Binding a Sphingomonas VOC domain-containing protein with a nanobody

Target, the VOC domain-containing protein: MAVQLSKPQIDVGMIATDIEHALRFYRDLLGFVEVGEVDLPGICHIRRLQCGETIFRIVVPAAVPDQRAHTGAYDAETGLRYLTLTVTNLAEIVASAQAAGYPVPFPPKELRPGVMSAQIADGQGVTVELMQIEPQP

Starting nanobody, numbered sequentially along its chain: QVQLQESGGGLVEAGGSLRLSCLGSGLGFSRFMMGWFRQAPGKEREFVASISVSGSSTNYADSVKGRFTISRDNAKNTVYLQMSSLKPEDTAVYYCAGVDINDYAVWGQGTQVTVSS

Predicted complex (target, then binder):
């Protein structure tokens, strides 16, 4: 039996080691909206962001994980390695990411008429694919 | 919902040892990052120790490093704080607390630890 969603979005959680580094990318660069915080000093610090109707949690455990995510290509190791945002301002976001010093593994390119794609990386193991799709005539 | 109950507190002489337990009742205990806090009379509550959901990572306040050990047994829904080389300054009410993947936080009611000099 398949899931029957009462909320039509997937929410996402990311384990990070540096809350300010993650916020610079997701809140300040990508414009995810901060909608909540849980701070239990010594246990964890959680910032809840919102992108559209999706909740994106950044979780920083105080008991620091021994392993860190690879920062290489999205297919360099198994697991959830990337997100896709379909946007209307792809070129501007990529330019901002590049100016801030984030990797741009795939610069803006038209894959087919009316479809632009790019990839940027958060520097913490996540690739963000940007897609921009123009309405078809 | 998970509910937390501390036990094992009491009176102990300086240099002694004591083991606190925190029993989690309810489904989902293994989903929680867990920790211990303490509050002495007239002071703010302070962090003591924390442990990851699997038990693979721990964190300690500087004041207790080398003397206290946090551990957990998820099969028994229990977190422990083994306290050694106790000092009068360790006298406090000890609370366990946790937070899960859905950022839900829970606190226990506390257990008194008194270290006589």
């Amino acid at each position: 039996m398949a899931v029957q969603l009462s909320k039509p979005q997937i929410d996402v959680g990311m384990i990070a080691t540096d809350i300010e580094h993650a916020l610079r990318f997701y809140r300040d660069l990508l414009g995810f909206v901060e909608v909540g915080e849980v701070d239990l000093p010594g246990i964890c610090h959680i910032r809840r962001l919102q992108c559209g109707e999706t909740i994106f949690r950044i979780v920083v455990p105080a008991a620091v994980p021994d392993q860190r995510a690879h920062t290489g290509a999205y297919d360099a190791e198994t697991g959830l390695r990337y997100l896709t945002l379909t946007v209307t301002n792809l070129a501007e976001i990529v330019a901002s990411a590049q100016a801030a010093g984030y990797p741009v593994p795939f610069p803006p390119k038209e894959l087919r008429p009316g479809v632009m794609s790019a990839q940027i990386a958060d520097g913490q193991g996540v690739t963000v694919e940007l897609m921009q799709i123009e309405p078809q005539p | 919902q998970v509910q937390l109950q501390e036990s094992g507190g009491g009176l102990v002489e300086a240099g002694g040892s004591l083991r606190l337990s925190c029993l989690g009742s309810g489904l989902g205990f293994s989903r929680f990052m867990m920790g211990w806090f303490r509050q002495a009379p007239g002071k703010e509550r302070e962090f003591v120790a924390s442990i990851s959901v699997s038990g693979s990572s721990t964190n300690y306040a500087d004041s207790v490093k080398g003397r206290f050990t946090i551990s957990r047994d998820n099969a028994k829904n229990t977190v422990y704080l083994q306290m050694s080389s106790l000092k009068p300054e360790d006298t406090a009410v000890y609370y366990c607390a946790g937070v899960d993947i859905n950022d839900y936080a829970v606190w226990g009611q506390g257990t008194q630890v008194t270290v006589s000099s």

Every structure and verdict here comes from computed predictions of the interface, and no affinity has been measured.

1. Q: How does N59D, in the nanobody's CDR2, compare with the starting sequence in predicted affinity? A: It falls far short. N59 hydrogen-bonds to the backbone of the target's G42 and rests against A62 and A63, whereas the mutant has no reliably modelled binding position. Aspartate is nearly the same shape, so the likely trouble is chemical: it adds a charge and cannot donate a hydrogen bond as the amide can. The starting sequence remains the parent sequence, the best design so far.

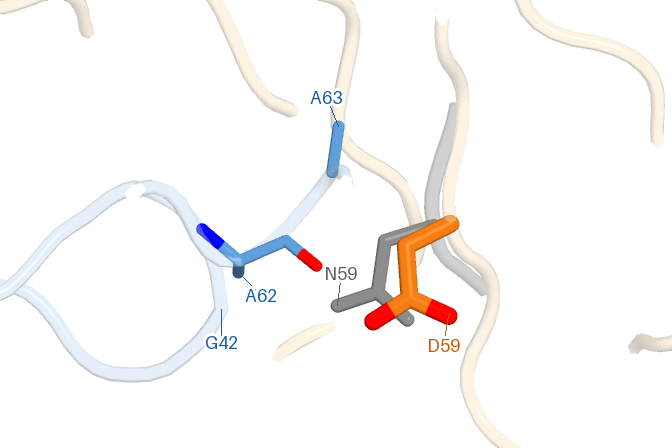
N59D beside the target's G42, A62 and A63, with the old side chain gray, the new one orange and target residues blue. The close-ups each come from a single predicted structure, whose polar contacts are dashed; only those that persist from model to model count as bonds in the text.

2. Q: Would N102R, in CDR3, be a gain or a loss for predicted binding? A: Neither, so it is not kept. N102 hydrogen-bonds to the target's R57, while the new arginine only grazes that residue. Giving up the bond costs little, which suggests that it is not a major anchor.

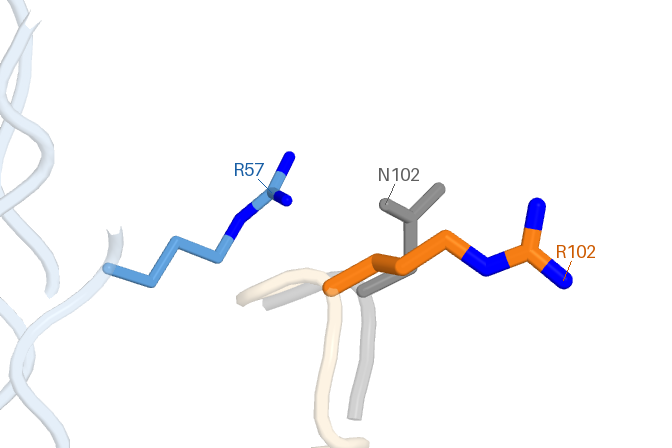
N102R with the target's R57.

3. Q: Are I101W and N102Y, together in CDR3, tolerated without loss of predicted affinity? A: No, affinity is predicted to drop, and both are discarded. In the parent sequence, I101 brushes the target's R57 and N102 hydrogen-bonds to it. The mutant cannot be placed with confidence. Two adjacent aromatic rings may be too much for this loop, but their effects cannot be separated.

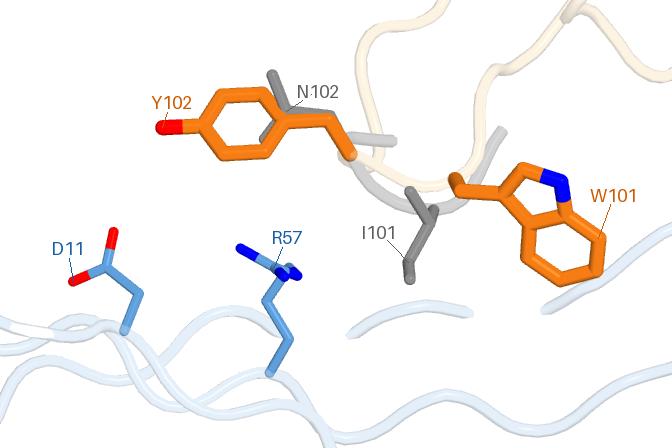
I101W and N102Y with the target's D11 and R57.

4. Q: Do G98L and D103R, both in CDR3, reduce predicted binding? A: Yes, they reduce it, and the parent sequence stays. G98 lies just within reach of the target's L40. D103 sits against the target's V38 and I46 and forms salt bridges with R48 and R57. No dependable complex emerges for the mutant. One substitution adds bulk where there was no side chain and the other reverses a charge, so neither can be blamed alone.

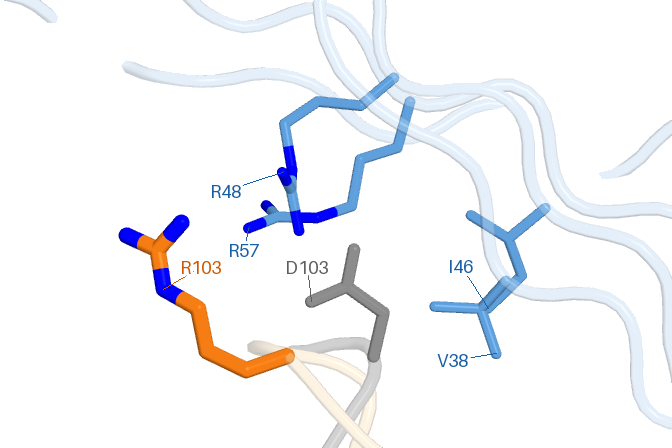
D103R laid onto the earlier design's pose, with the target's V38, I46, R48 and R57.

5. Q: Where does the pairing of M33Y in CDR1 with D103R belong: predicted stronger binder, weaker binder or no change? A: Stronger binder, and it becomes the parent sequence. M33 lies against the target's C44 and P61, and the broader tyrosine also reaches V59. R103 gives up the salt bridges and only skims the target's V38 and R48. Elsewhere, the nanobody's F37 gains contact with the target's L40, and its V99 with I43. Better hydrophobic packing plausibly outweighs the lost charge pairing, although this mutant isolates neither substitution.

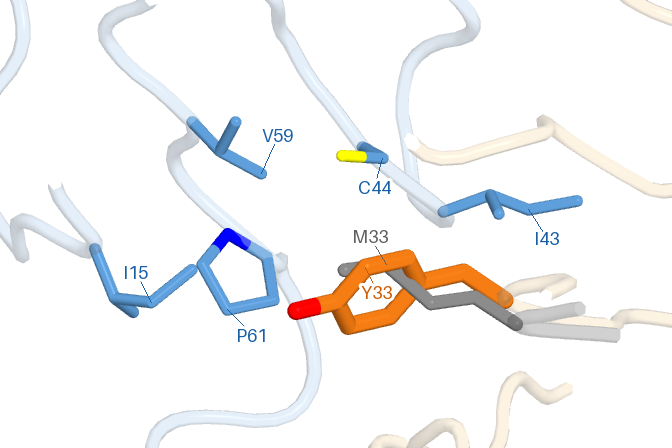
M33Y with the target's I15, I43, C44, V59 and P61.

6. Q: How does a mutant with Y33M and the CDR2 substitution S50A compare with the parent sequence in predicted affinity? A: It falls far below it and is set aside. Y33 covers the target's C44, V59 and P61, while S50 hydrogen-bonds to the G42 backbone and touches I43. With both the ring and the serine hydroxyl gone, the model finds no convincing way to dock the nanobody. Either loss could matter, or both.

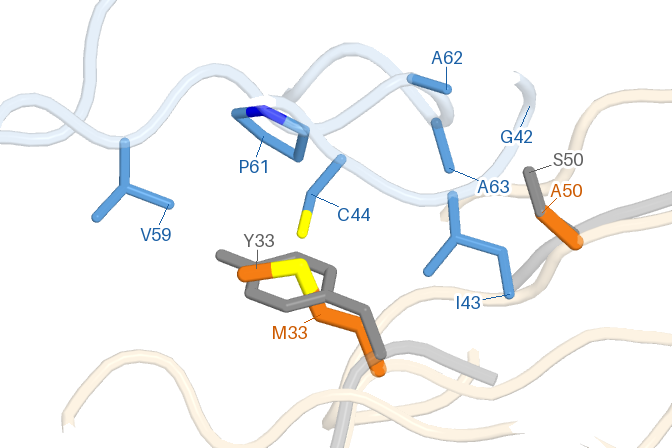
Y33M and S50A with the target's G42, I43, C44, V59 and P61 to A63.

7. Q: Would V99A, in CDR3, be a predicted gain or loss? A: A loss, so valine stays. V99 nestles against the target's L40, I43 and C44, whereas alanine makes only glancing contact with V38, L40 and C44. The nanobody's F37 also loses its hold on L40. A lone methyl group seems too small to fill this hydrophobic space.

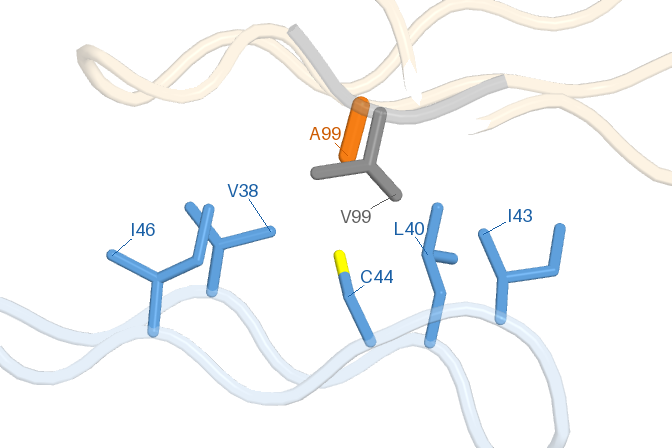
V99A with the target's V38, L40, I43, C44 and I46.

8. Q: Is S50I tolerated without loss of predicted affinity? A: No, a great deal is lost, and S50 is retained. Isoleucine might seem a good partner for the target's I43, but its side chain cannot replace serine's hydrogen bond to the G42 backbone, and the mutant's placement is uncertain. Both mutants that remove this hydroxyl fare very poorly, which points to a need for a small polar residue.

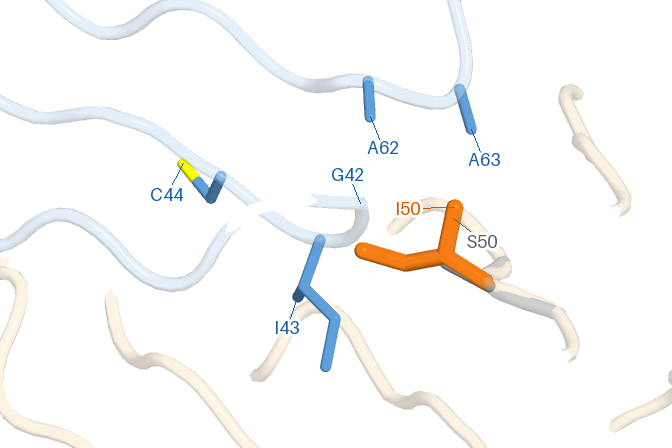
S50I laid onto the earlier design's pose, with the target's G42, I43, C44, A62 and A63.

9. Q: Does A105I, in CDR3, reduce predicted binding? A: No, it increases it, and I105 joins Y33 and R103 in the parent sequence. Alanine hardly reaches the target's L40, whereas isoleucine settles against both V38 and L40. The larger side chain probably buries hydrophobic surface that alanine leaves uncovered.

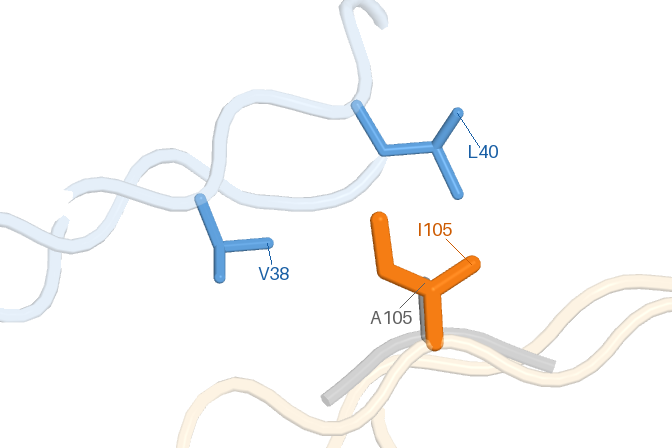
A105I with the target's V38 and L40.

10. Q: Is V99W predicted to give a stronger binder, a weaker binder or no change? A: A much weaker binder, which is dropped. In the current parent sequence, V99 fits against the target's L40 and C44, but with tryptophan no trustworthy arrangement is found. Since alanine also loses ground, the site appears to select for size, with valine filling a space that is too tight for an indole ring.

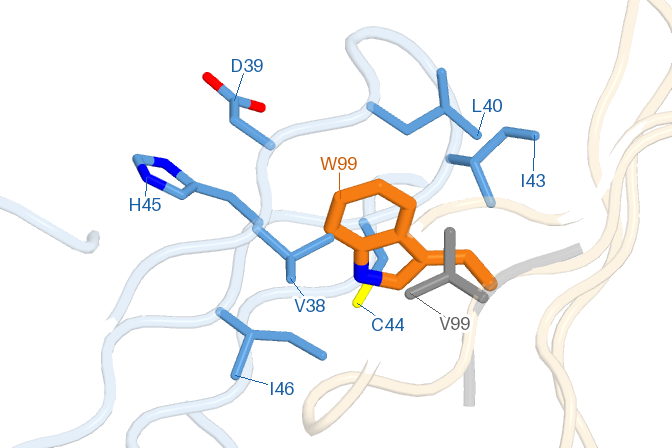
V99W laid onto the earlier design's pose, with the target's V38, L40, I43, C44 and I46.

11. Q: How does S57V, in CDR2, measure up to the parent sequence in predicted affinity? A: It trails by a wide margin and is not adopted. The nanobody's S57 touches the target's A63 and hydrogen-bonds to the backbone of V64. Valine keeps the A63 contact but loses the bond. That bond likely helps fasten CDR2 to this target loop, and nonpolar contact seems a poor replacement.

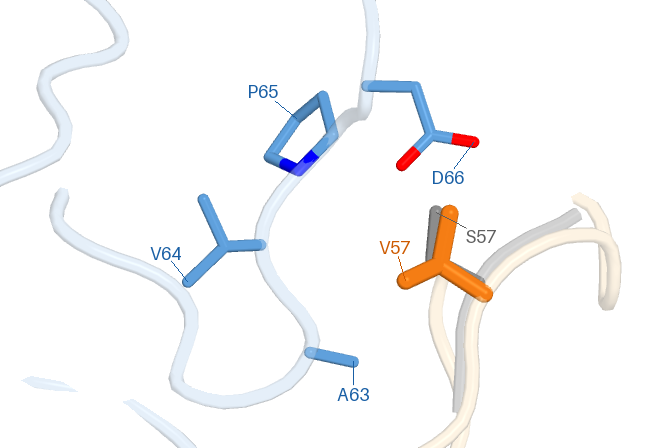
S57V with the target's A63, V64, P65 and D66.

12. Q: Would R103I be a gain or a loss for predicted binding? A: Neither one, and R103 stays. In this parent sequence, the arginine leans on the target's V38 and R48, which puts two positive charges close together. Isoleucine touches the same residues without the repulsion. Since removing the charge brings no clear benefit, the two side chains may contribute little beyond similar packing.

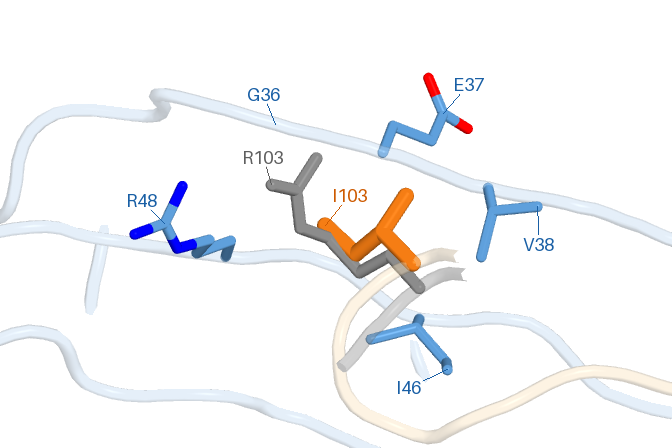
R103I with the target's G36, E37, V38, I46 and R48.

13. Q: Is R103E tolerated without loss of predicted affinity? A: Yes, and predicted affinity even improves greatly, so E103 enters the parent sequence. Where arginine sets a like charge beside the target's R48, glutamate forms salt bridges with R48 and R57 and lies along both, as well as V38 and I46. The nanobody's V99 loses contact with the target's C44, evidently an affordable price. Given the neutral result with isoleucine, the gain probably comes from creating attraction more than from relieving repulsion.

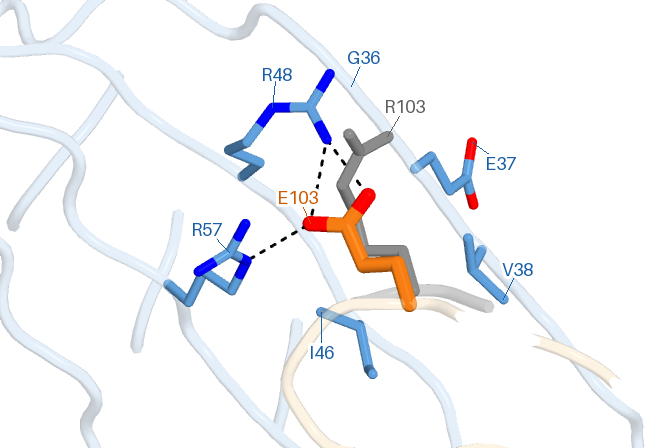
R103E with the target's V38, I46, R48 and R57.

14. Q: Does E103D reduce predicted binding? A: Yes, it reduces it, so glutamate is kept. Aspartate preserves the salt bridges to the target's R48 and R57, but of glutamate's packing only the V38 contact survives. The nanobody's I101 also comes away from the target's V59. With the charge unchanged, the extra methylene appears to matter, letting glutamate pair with the arginines and pack closely at once.

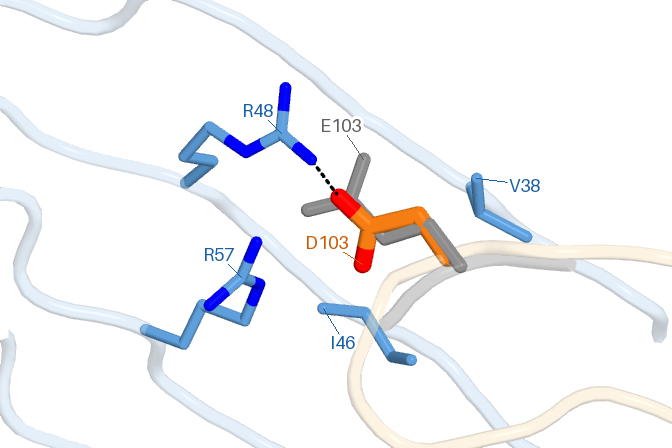
E103D with the target's V38, I46, R48 and R57.

15. Q: Into which bin do the CDR1 substitutions F32M and Y33L go together: predicted stronger, weaker or unchanged? A: Weaker, and neither is carried forward. Position 32 makes no lasting contact with the target as either phenylalanine or methionine. L33 keeps the target's C44 but loses V59 and P61, while the nanobody's V99 regains C44. The reduced coverage at position 33 is a plausible cause, though F32M could also affect the loop's shape.

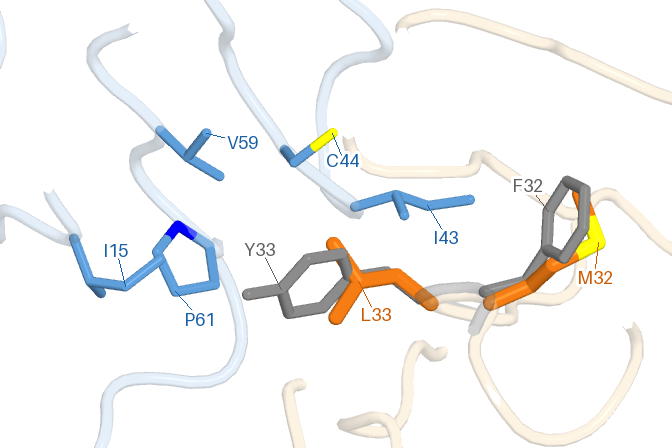
F32M and Y33L with the target's I15, I43, C44, V59 and P61.

16. Q: How does S57N compare with the parent sequence in predicted affinity? A: It matches it closely, and serine remains. Asparagine preserves the contact with the target's A63 and the hydrogen bond to the V64 backbone. It also packs against V64 and hydrogen-bonds to D66, with no evident benefit. Taken with the valine result, this suggests that the backbone bond is what counts here.

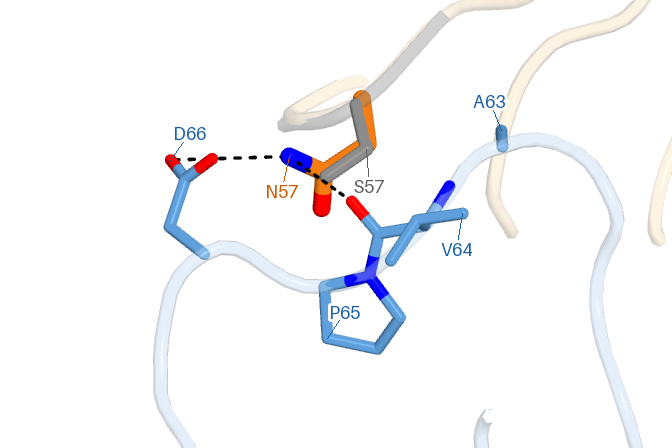
S57N with the target's A63, V64, P65 and D66.

17. Q: Would G35R, in CDR1, be a predicted gain or loss? A: A large loss, so glycine stays. G35 only just meets the target's I43, and the mutant yields no credible bound structure. A faint contact need not mean spare room: the missing side chain may be what lets the target approach, and a long, charged arginine would obstruct it.

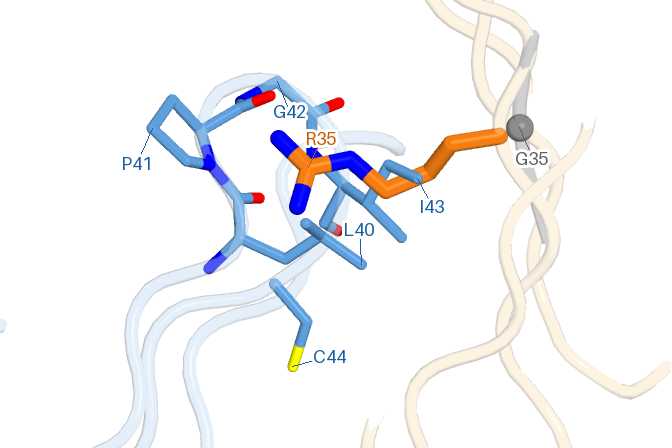
G35R laid onto the earlier design's pose, with the target's L40 to C44.

18. Q: Are Y33F and the CDR3 substitution A97E tolerated together without loss of predicted affinity? A: No, it falls sharply, and the parent sequence stands. F33 covers the target's C44, V59 and P61 just as tyrosine does, and E97, like alanine, only brushes L40 and I43. Elsewhere, the nanobody's V99 regains the target's C44, but N102 loses its bond to R57 and W107 loses L40. These shifts do not fully explain so large a drop. A charge beside hydrophobic residues is a reasonable suspect, but the missing tyrosine hydroxyl cannot be ruled out.

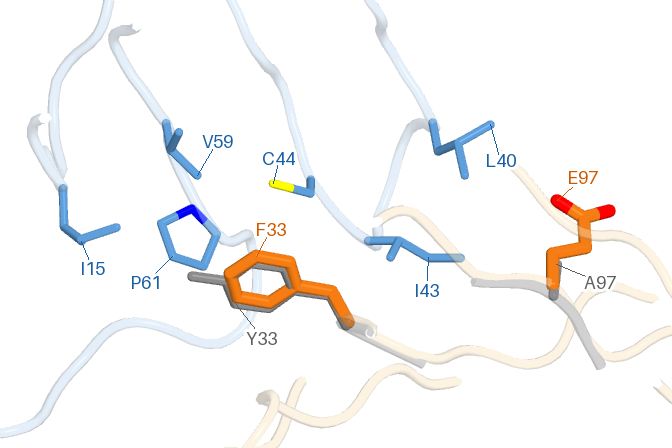
Y33F and A97E with the target's I15, L40, I43, C44, V59 and P61.

The best design overall is mutant 13, which differs from the start by M33Y, D103E and A105I. It has a confidently modelled interface and is predicted to bind far better than the starting nanobody.

Its sequence is: QVQLQESGGGLVEAGGSLRLSCLGSGLGFSRFYMGWFRQAPGKEREFVASISVSGSSTNYADSVKGRFTISRDNAKNTVYLQMSSLKPEDTAVYYCAGVDINEYIVWGQGTQVTVSS

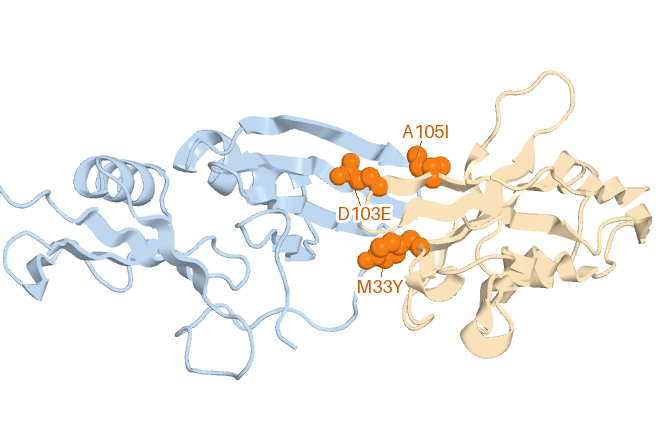
The whole final complex, with the target pale blue, the nanobody pale orange and the side chains that differ from the start as orange spheres.

What does this target want from a binder? Opposite its R48 and R57, the predictions favor a negative charge with enough reach to pack against V38 and I46 too. Glutamate at nanobody position 103 does this better than aspartate, arginine or isoleucine. The neighboring I101 and N102 also hydrogen-bond to R57, the former through its backbone, though N102 appears replaceable.

On the target's hydrophobic surface, the predictions favor side chains of matching size: I105 against V38, and V99 against L40 alongside the framework's F37 and W107. Y33 spans the target's C44, V59 and P61, although no single substitution isolates its contribution.

Along the target's loops, the predictions favor neutral polar residues that hydrogen-bond to backbone: S50 and N59 for G42, and serine or asparagine at position 57 for V64. They disfavor nonpolar replacements for those serines, aspartate at 59, arginine in place of G35, and either alanine or tryptophan at 99. Leucine at 98, glutamate at 97 and aromatic rings at 101 and 102 also warrant caution, though the evidence against them comes only from paired substitutions.